Client: My target is a PD-(D/E)XK nuclease domain-containing protein from Ferroplasma. The site is a mostly helical surface with adjoining loops.

Target sequence: MPGGSGTRTGTGQELMIESLLEFNHYDYKKQVFIGKQLFNNRYKADFVVDNSIIVSLKWQQVAGTAEQKVIYEIASLIKIIENDNFKKAYVVIGGNGFSQNAKEYLFSQEHRNILKHGDLVENIGVEDFIARLNNHNL

Starting 68-residue minibinder: QPDRKLRFLVYDKKTGKFYQVELDDNTVKVFESDKNGNIISSQSITFSSIDDVFEKFPDIVFLYIIRQ

Structure prediction before any mutation:
């Protein structure tokens, strides 16, 4: 049988976002390769919504390396959007794994001051992202 | 903001019951709820992750976030 034995796949956070997308009738794809990062390695988006909006979940409950990598990913997303037909990307920040200083930097959108076309990427908290999702304001 | 408790109204397609799922630091609590977002029991089930919630309730659908 092909790998669909009825068992869910993905992290609980990914399943939660997928459930919200399904309930709100979005067209979406999950875990899809959509381009190349800065160093030409492949980029796999957590979600692509309506074939135009990239969603990256950075949802950590414990400290990890995502905080150190987030600028590289933002720059990579800008490159991908500029080379294709995407409109924007959301970097969705959740959990307690990010330091307060990192959260302050991300939510201030300071990357827009240091990266050309940084306006194509918005760093957004999980609560605010889900509110936009529910209201069709993505 | 990412540091606040997040609370969701959810629906279990298998049982027809509503719950509220609360995410807090390292725990997830599930409360029985009515369809209007009122908690109907003081009892809760505590899980260590959202993954465990989906294992216990494989047919739940997250409906919307309840803003506090």
């Amino acid at each position: 049988m092909p790998g669909g034995s009825g068992t869910r796949t993905g992290t609980g956070q990914e399943l939660m976002i997928e459930s919200l997308l399904e309930f709100n009738h979005y067209d979406y794809k999950k875990q899809v390769f959509i381009g190349k990062q800065l160093f030409n390695n492949r980029y796999k988006a957590d979600f692509v919504v309506d074939n135009s909006i990239i969603v990256s979940l950075k949802w950590q409950q414990v400290a990890g390396t995502a905080e150190q990598k987030v600028i590289y990913e933002i720059a990579s997303l800008i490159k991908i959007i500029e080379n294709d037909n995407f409109k924007k990307a959301y970097v969705v920040i959740g959990g307690n794994g990010f330091s307060q200083n990192a959260k302050e930097y991300l939510f201030s959108q300071e990357h827009r001051n240091i990266l050309k076309h940084g306006d194509l990427v918005e760093n957004i908290g999980v609560e605010d992202f889900i509110a936009r999702l529910n209201n069709h304001n993505l | 903001q990412p540091d606040r408790k997040l609370r969701f109204l959810v629906y279990d397609k298998k049982t027809g019951k509503f719950y509220q799922v609360e995410l807090d630091d390292n725990t997830v609590k599930v409360f029985e709820s009515d369809k209007n977002g009122n908690i109907i029991s003081s009892q809760s089930i505590t899980f260590s992750s959202i993954d465990d919630v989906f294992e216990k309730f494989p047919d739940i659908v997250f409906l919307y976030i309840i803003r506090q």

Consultant: Every structure and binding effect here is computed rather than measured. Each design is compared with the baseline, the best binder so far.

Client: Would swapping the starting binder for p.Gln1Ser + p.Phe8Leu improve our hit?

Consultant: Yes, a predicted improvement, and the new baseline. Binder Phe8 rests against target Met16 and Ile130, whereas the smaller leucine only grazes them and Leu20. Serine drops the binder tip's faint contacts. These lighter contacts don't explain the gain, and neither substitution earns separate credit.

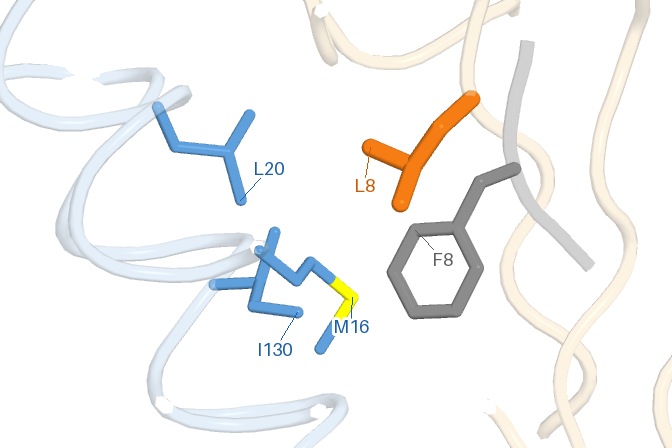
The p.Phe8Leu substitution, old side chain gray and new orange, with target Met16, Leu20 and Ile130 in blue. In every panel, a dashed line is a polar contact in that particular model; some don't hold up in repeat predictions, and the text doesn't count them.

Client: What's the predicted effect of p.Leu63Phe on binding?

Consultant: Negative, strongly. Binder Leu63 lies against target Phe23 and makes a backbone hydrogen bond to target Asn24. With phenylalanine, no reliable pose emerges; the ring may be too bulky here.

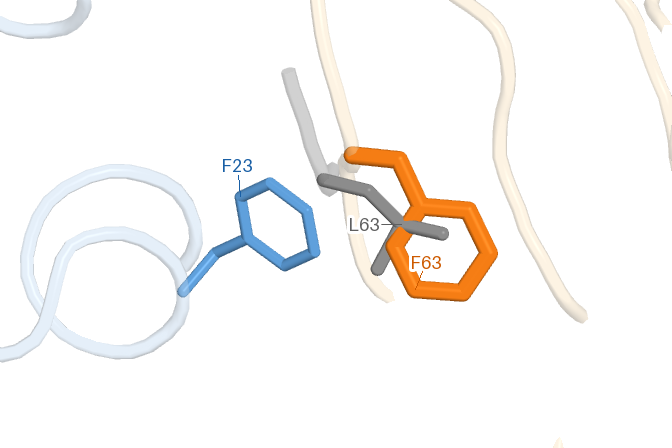
The p.Leu63Phe substitution beside target Phe23.

Client: What is the net effect of p.Leu6Met?

Consultant: A large predicted gain in binding, so it joins the baseline. Methionine keeps leucine's contacts with target Glu127 and Ile130 and adds Trp59 and Val126. Its longer, flexible chain probably fits this largely nonpolar patch better. Binder Leu8 also settles against target Leu20.

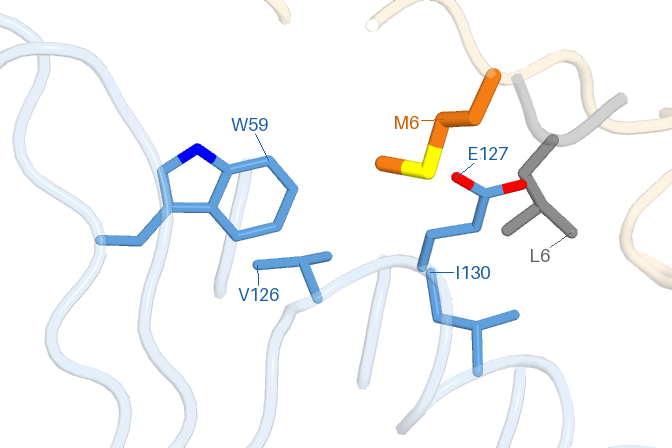
The p.Leu6Met substitution among target Trp59, Val126, Glu127 and Ile130.

Client: Good or bad for binding: p.Val28Ile + p.Ile50Leu + p.Ile65Pro?

Consultant: Good, as modelled, and all three carry forward. Binder position 28 stays off the interface, while Leu50 retains isoleucine's contacts with target Gly12, Gln13, Met16 and Trp59. Binder Pro65, lacking an amide hydrogen, loses a backbone hydrogen bond to target Asn134 but nestles against it and Ile130. Elsewhere, the backbones of binder Pro58 and Ile60 gain hydrogen bonds to target Arg8. The credit can't be divided.

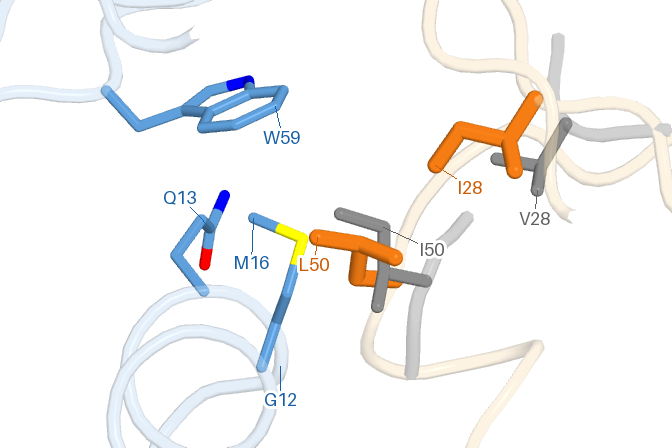
The p.Ile50Leu + p.Val28Ile substitutions, with target Gly12, Gln13, Met16 and Trp59.

Client: Would p.Asp25Ala improve on that baseline?

Consultant: No, it's predicted to be a lateral change, so the baseline stays. Binder Asp25 touches target Gly95 and forms a salt bridge with Lys103, but sits near the target's negative Glu127. Alanine merely brushes target Gln61 and Asn96. Losing attraction and repulsion together may even out.

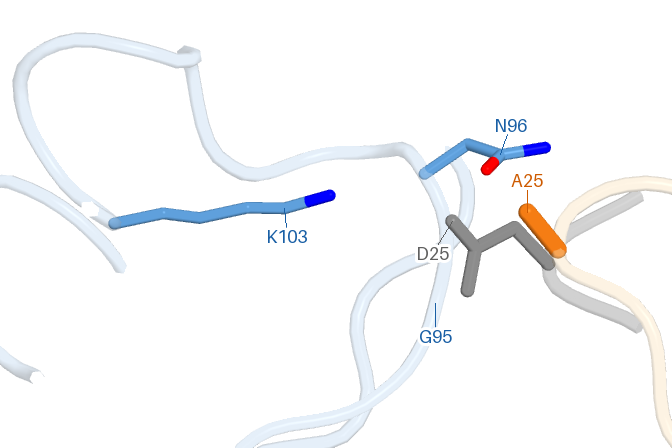
The p.Asp25Ala substitution near target Gly95, Asn96 and Lys103.

Client: A verdict on the expected effect of p.Asp25Ser?

Consultant: Neutral. Serine also gives up the salt bridge and only skims target Asn96, suggesting that this loop's charge is dispensable.

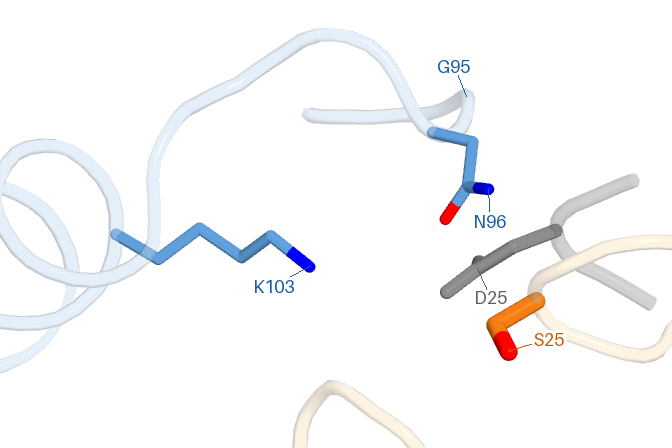
The p.Asp25Ser substitution near target Gly95, Asn96 and Lys103.

Client: What's the net effect of p.Met6Lys + p.Asp25Thr + p.Phe54Tyr?

Consultant: A large computed loss in binding. Binder Lys6 keeps target Glu127 but loses Ile130. Threonine trades the salt bridge for backbone hydrogen bonds to target Gln61 and Asn96. Tyrosine retains phenylalanine's packing and adds hydrogen bonds to the backbone of target Leu15 and Met16. Burying polar groups on nonpolar surfaces may be costly, though no single culprit is isolated.

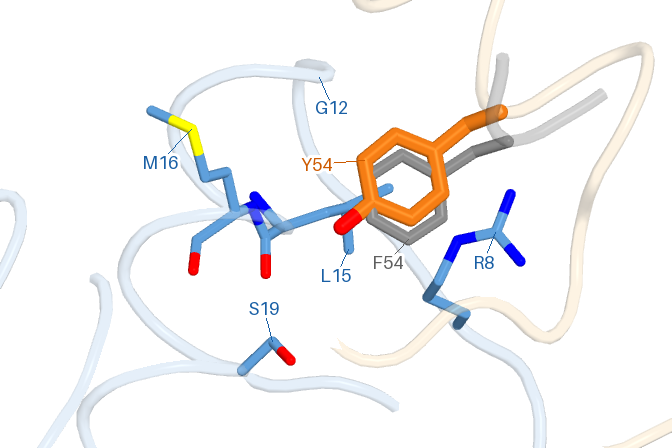
The p.Phe54Tyr substitution with target Arg8, Gly12, Leu15, Met16 and Ser19.

Client: Is p.Glu55Asp + p.Val61Ala good or bad for binding?

Consultant: Very bad, by prediction, with no dependable pose. In the baseline, Glu55 has no steady target contact and Val61 only grazes target Arg8 and Ser19, so contacts don't explain it.

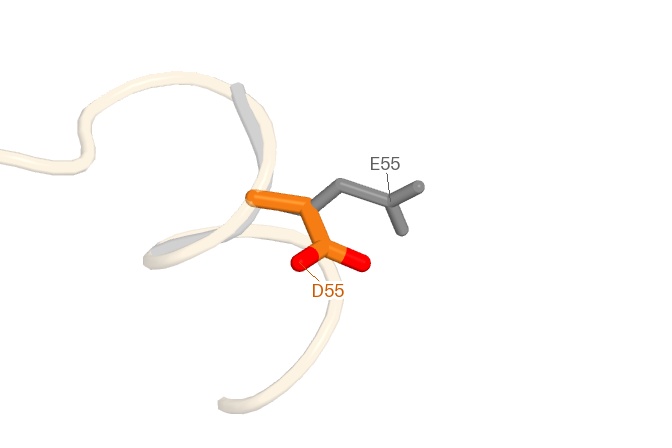
The p.Glu55Asp substitution laid onto the baseline pose, with no target residue close enough to draw.

Client: Would switching to p.Ser33Ala + p.Val61Ala improve our hit?

Consultant: No, a major predicted setback, again without a trustworthy pose. Binder Ser33 has no lasting target contact, so suspicion falls on the recurring p.Val61Ala.

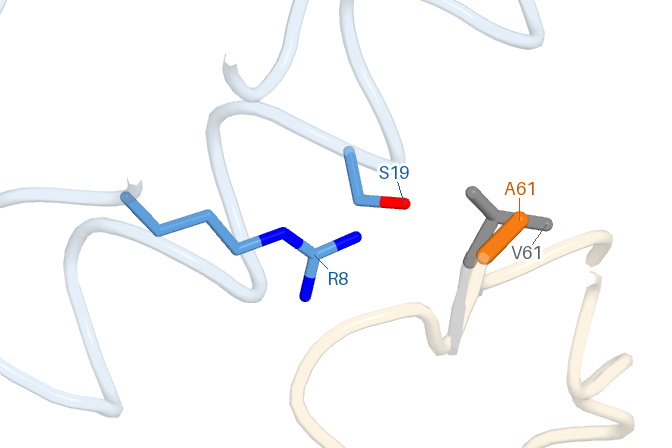
The p.Val61Ala substitution laid onto the baseline pose, near target Arg8 and Ser19.

Client: How is p.Glu55Asp alone expected to affect binding?

Consultant: Neutral. Neither acid steadily engages the target, and binder Ile60 loses its backbone bond to target Arg8 without evident cost. That further implicates p.Val61Ala.

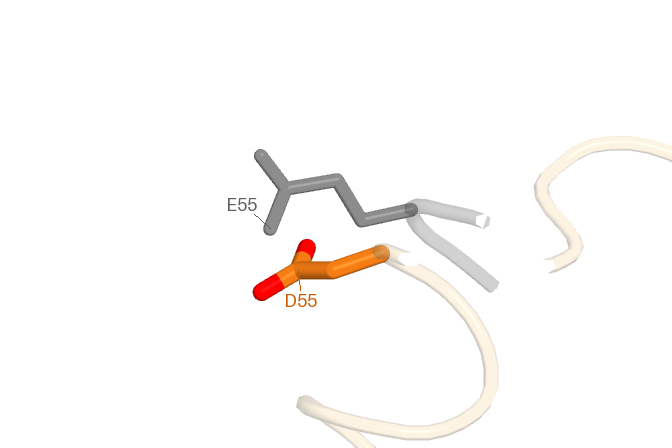
The p.Glu55Asp substitution, with no target residue near enough to show.

Client: What's the net result of p.Asp51His + p.Phe62Leu + p.Leu63Phe?

Consultant: A large loss in modelled binding, and a different pose. Binder position 51 leaves its hydrogen bond with the target's Gly12 backbone for Gly95 and Asn96. Binder Phe62 covers target Met16, Ser19 and Leu20, but leucine hardly reaches Ser19. Binder position 63 moves from target Phe23 to Gly12, Leu15 and Met16. The original strand residues probably help set the binder's placement.

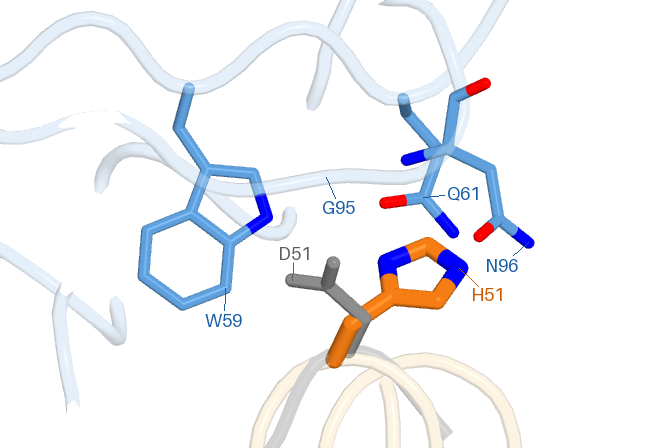
The p.Asp51His substitution, old binder laid onto the new pose, with target Trp59, Gln61, Gly95 and Asn96.

Client: Good or bad: p.Arg4Lys + p.Asp25Asn + p.Phe62Tyr?

Consultant: Very bad for predicted binding; no convincing pose emerges. In the baseline, Arg4 and Asp25 form salt bridges with target Glu127 and Lys103. Tyrosine's hydroxyl may suit the greasy surface under binder Phe62 poorly, but the three effects are entangled.

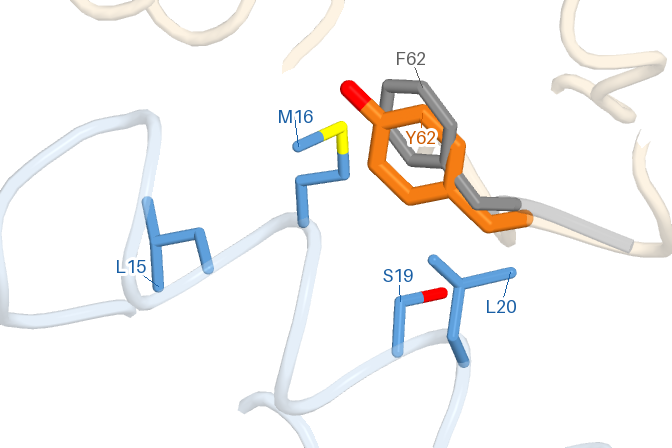
The p.Phe62Tyr substitution laid onto the baseline pose, with target Leu15, Met16, Ser19 and Leu20.

Client: Would p.Val21Ala + p.Asn26Glu be an improvement?

Consultant: No, a predicted setback. Binder Asn26 hydrogen-bonds to target Asn96, whereas glutamate only brushes it and Gln61. Binder Phe62 also loses its packing against target Ser19. Binder position 21 stays off the interface, although trimming it might loosen the fold.

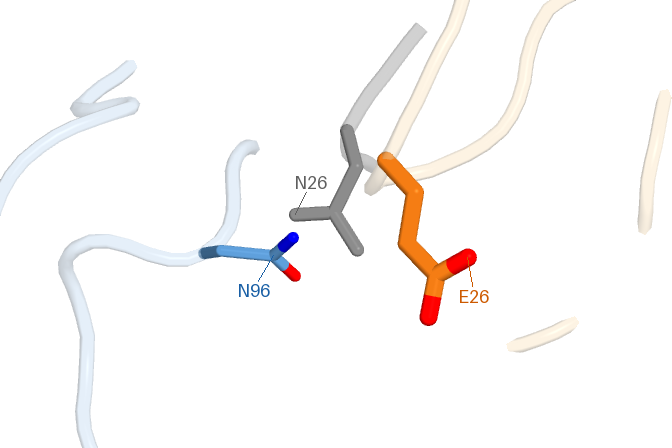
The p.Asn26Glu substitution beside target Asn96.

Client: What's predicted for p.Arg4Glu + p.Asp25Glu + p.Tyr64Met?

Consultant: Negative, severely, with no credible pose. Reversing binder Arg4's charge probably turns attraction to target Glu127 into repulsion. The design also lengthens the acid near that glutamate and removes the binder's Tyr64 ring from target Phe23, so blame may be shared.

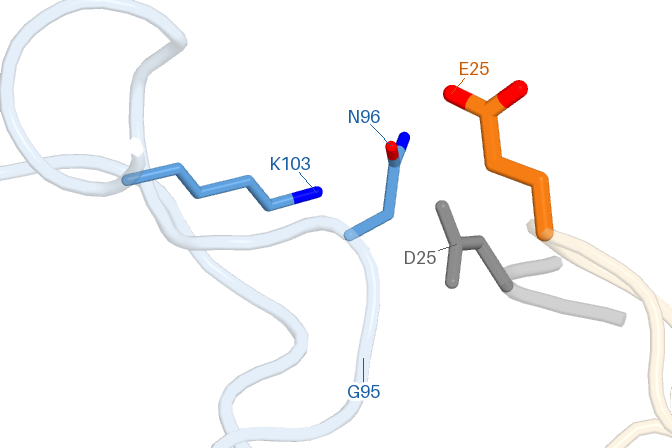
The p.Asp25Glu substitution laid onto the baseline pose, near target Gly95, Asn96 and Lys103.

Client: What net effect does p.Ser41Asp + p.Glu55Asp have?

Consultant: No net effect on computed binding. Binder position 41 remains out of contact. Target Arg8 gains salt bridges with binder Asp51 and Asp55 but loses its bonds to the binder's Pro58 and Ile60 backbones, apparently an even trade.

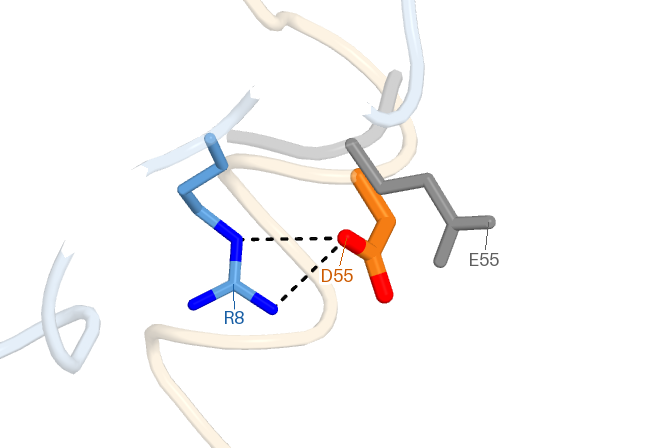
The p.Glu55Asp substitution beside target Arg8.

Client: Good or bad for binding: p.Asp51Glu + p.Phe54Glu + p.Phe62Leu?

Consultant: Bad, by a wide predicted margin, and the binder can't be placed reliably. Its Phe54 and Phe62 normally cover the target helix around Met16, with Asp51 bonded to target Gly12. Replacing one ring with a charge and shrinking the other plausibly dismantles that hydrophobic contact.

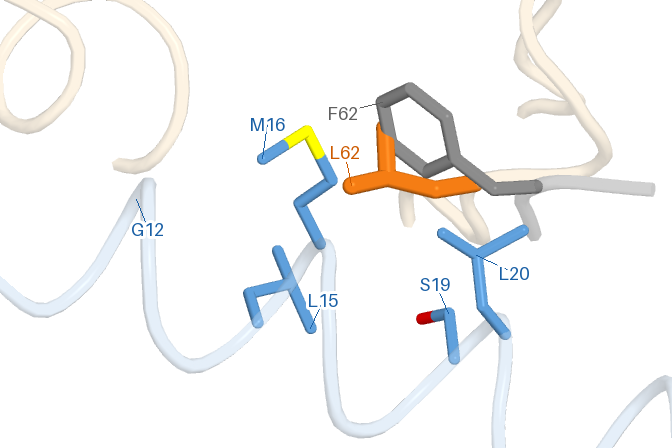
The p.Phe62Leu substitution with target Gly12, Leu15, Met16, Ser19 and Leu20.

Client: Would p.Val61Ala alone improve our hit?

Consultant: No, a major predicted setback, with no reliable pose. This substitution suffices to account for both earlier losses involving it. Valine's faint contacts with target Arg8 and Ser19 don't explain why; as a good strand former, it may brace the strand carrying binder Phe62.

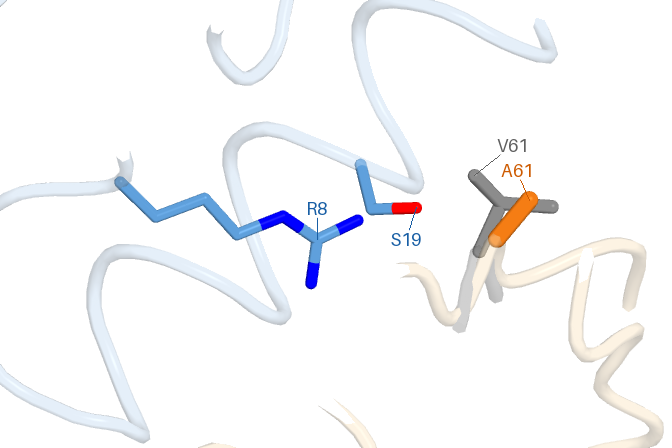
The lone p.Val61Ala substitution laid onto the baseline pose, near target Arg8 and Ser19.

Client: A verdict on the modelled effect of p.Thr46Ile + p.Glu55Asp?

Consultant: Neutral. Binder position 46 has no steady target contact either way. Target Arg8 again exchanges its bonds to the binder backbone for a salt bridge with binder Asp55.

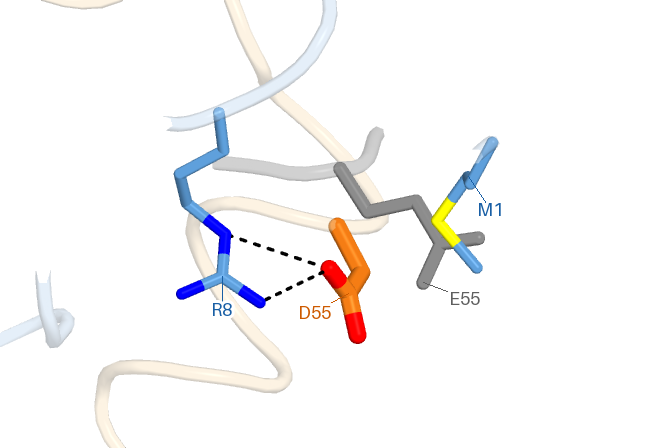
The p.Glu55Asp substitution with target Met1 and Arg8.

Client: Which design is best overall?

Consultant: The one carrying p.Gln1Ser + p.Leu6Met + p.Phe8Leu + p.Val28Ile + p.Ile50Leu + p.Ile65Pro. It is predicted to bind far better than the start, with a confidently modelled interface.

Final sequence: SPDRKMRLLVYDKKTGKFYQVELDDNTIKVFESDKNGNIISSQSITFSSLDDVFEKFPDIVFLYPIRQ

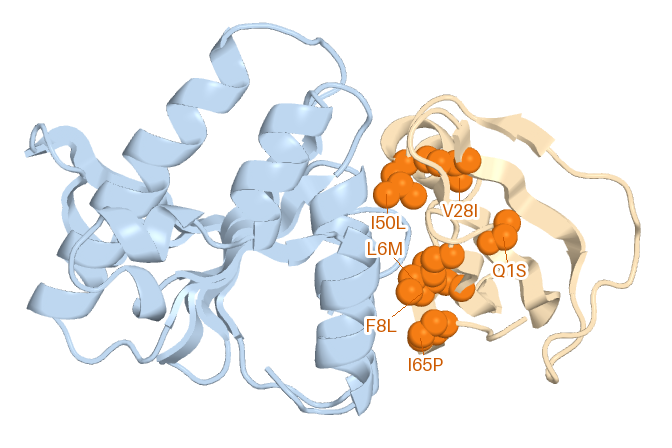
The final complex, target pale blue and binder pale orange, with side chains that differ from the start as orange spheres.

Client: So what does this target want from a binder?

Consultant: The predictions favor a hydrophobic face: binder Leu50, Phe54 and Phe62 around target Met16, binder Leu63 and Tyr64 against target Phe23, and binder Met6, Leu8 and Pro65 on target Ile130. Flexible methionine at position 6 is the only gain traced to one substitution. Around that face, they favor keeping binder Arg4, Asn26 and Asp51 as polar partners for target Glu127, Asn96 and Gly12, respectively, though that evidence comes from combined substitutions.

Binder position 25 tolerates alanine or serine, and 55 takes either acid. The predictions argue clearly against alanine at 61 and phenylalanine at 63. Less directly, they discourage charge at 6 or 54, reversed charge at 4, and replacing either phenylalanine at 54 or 62.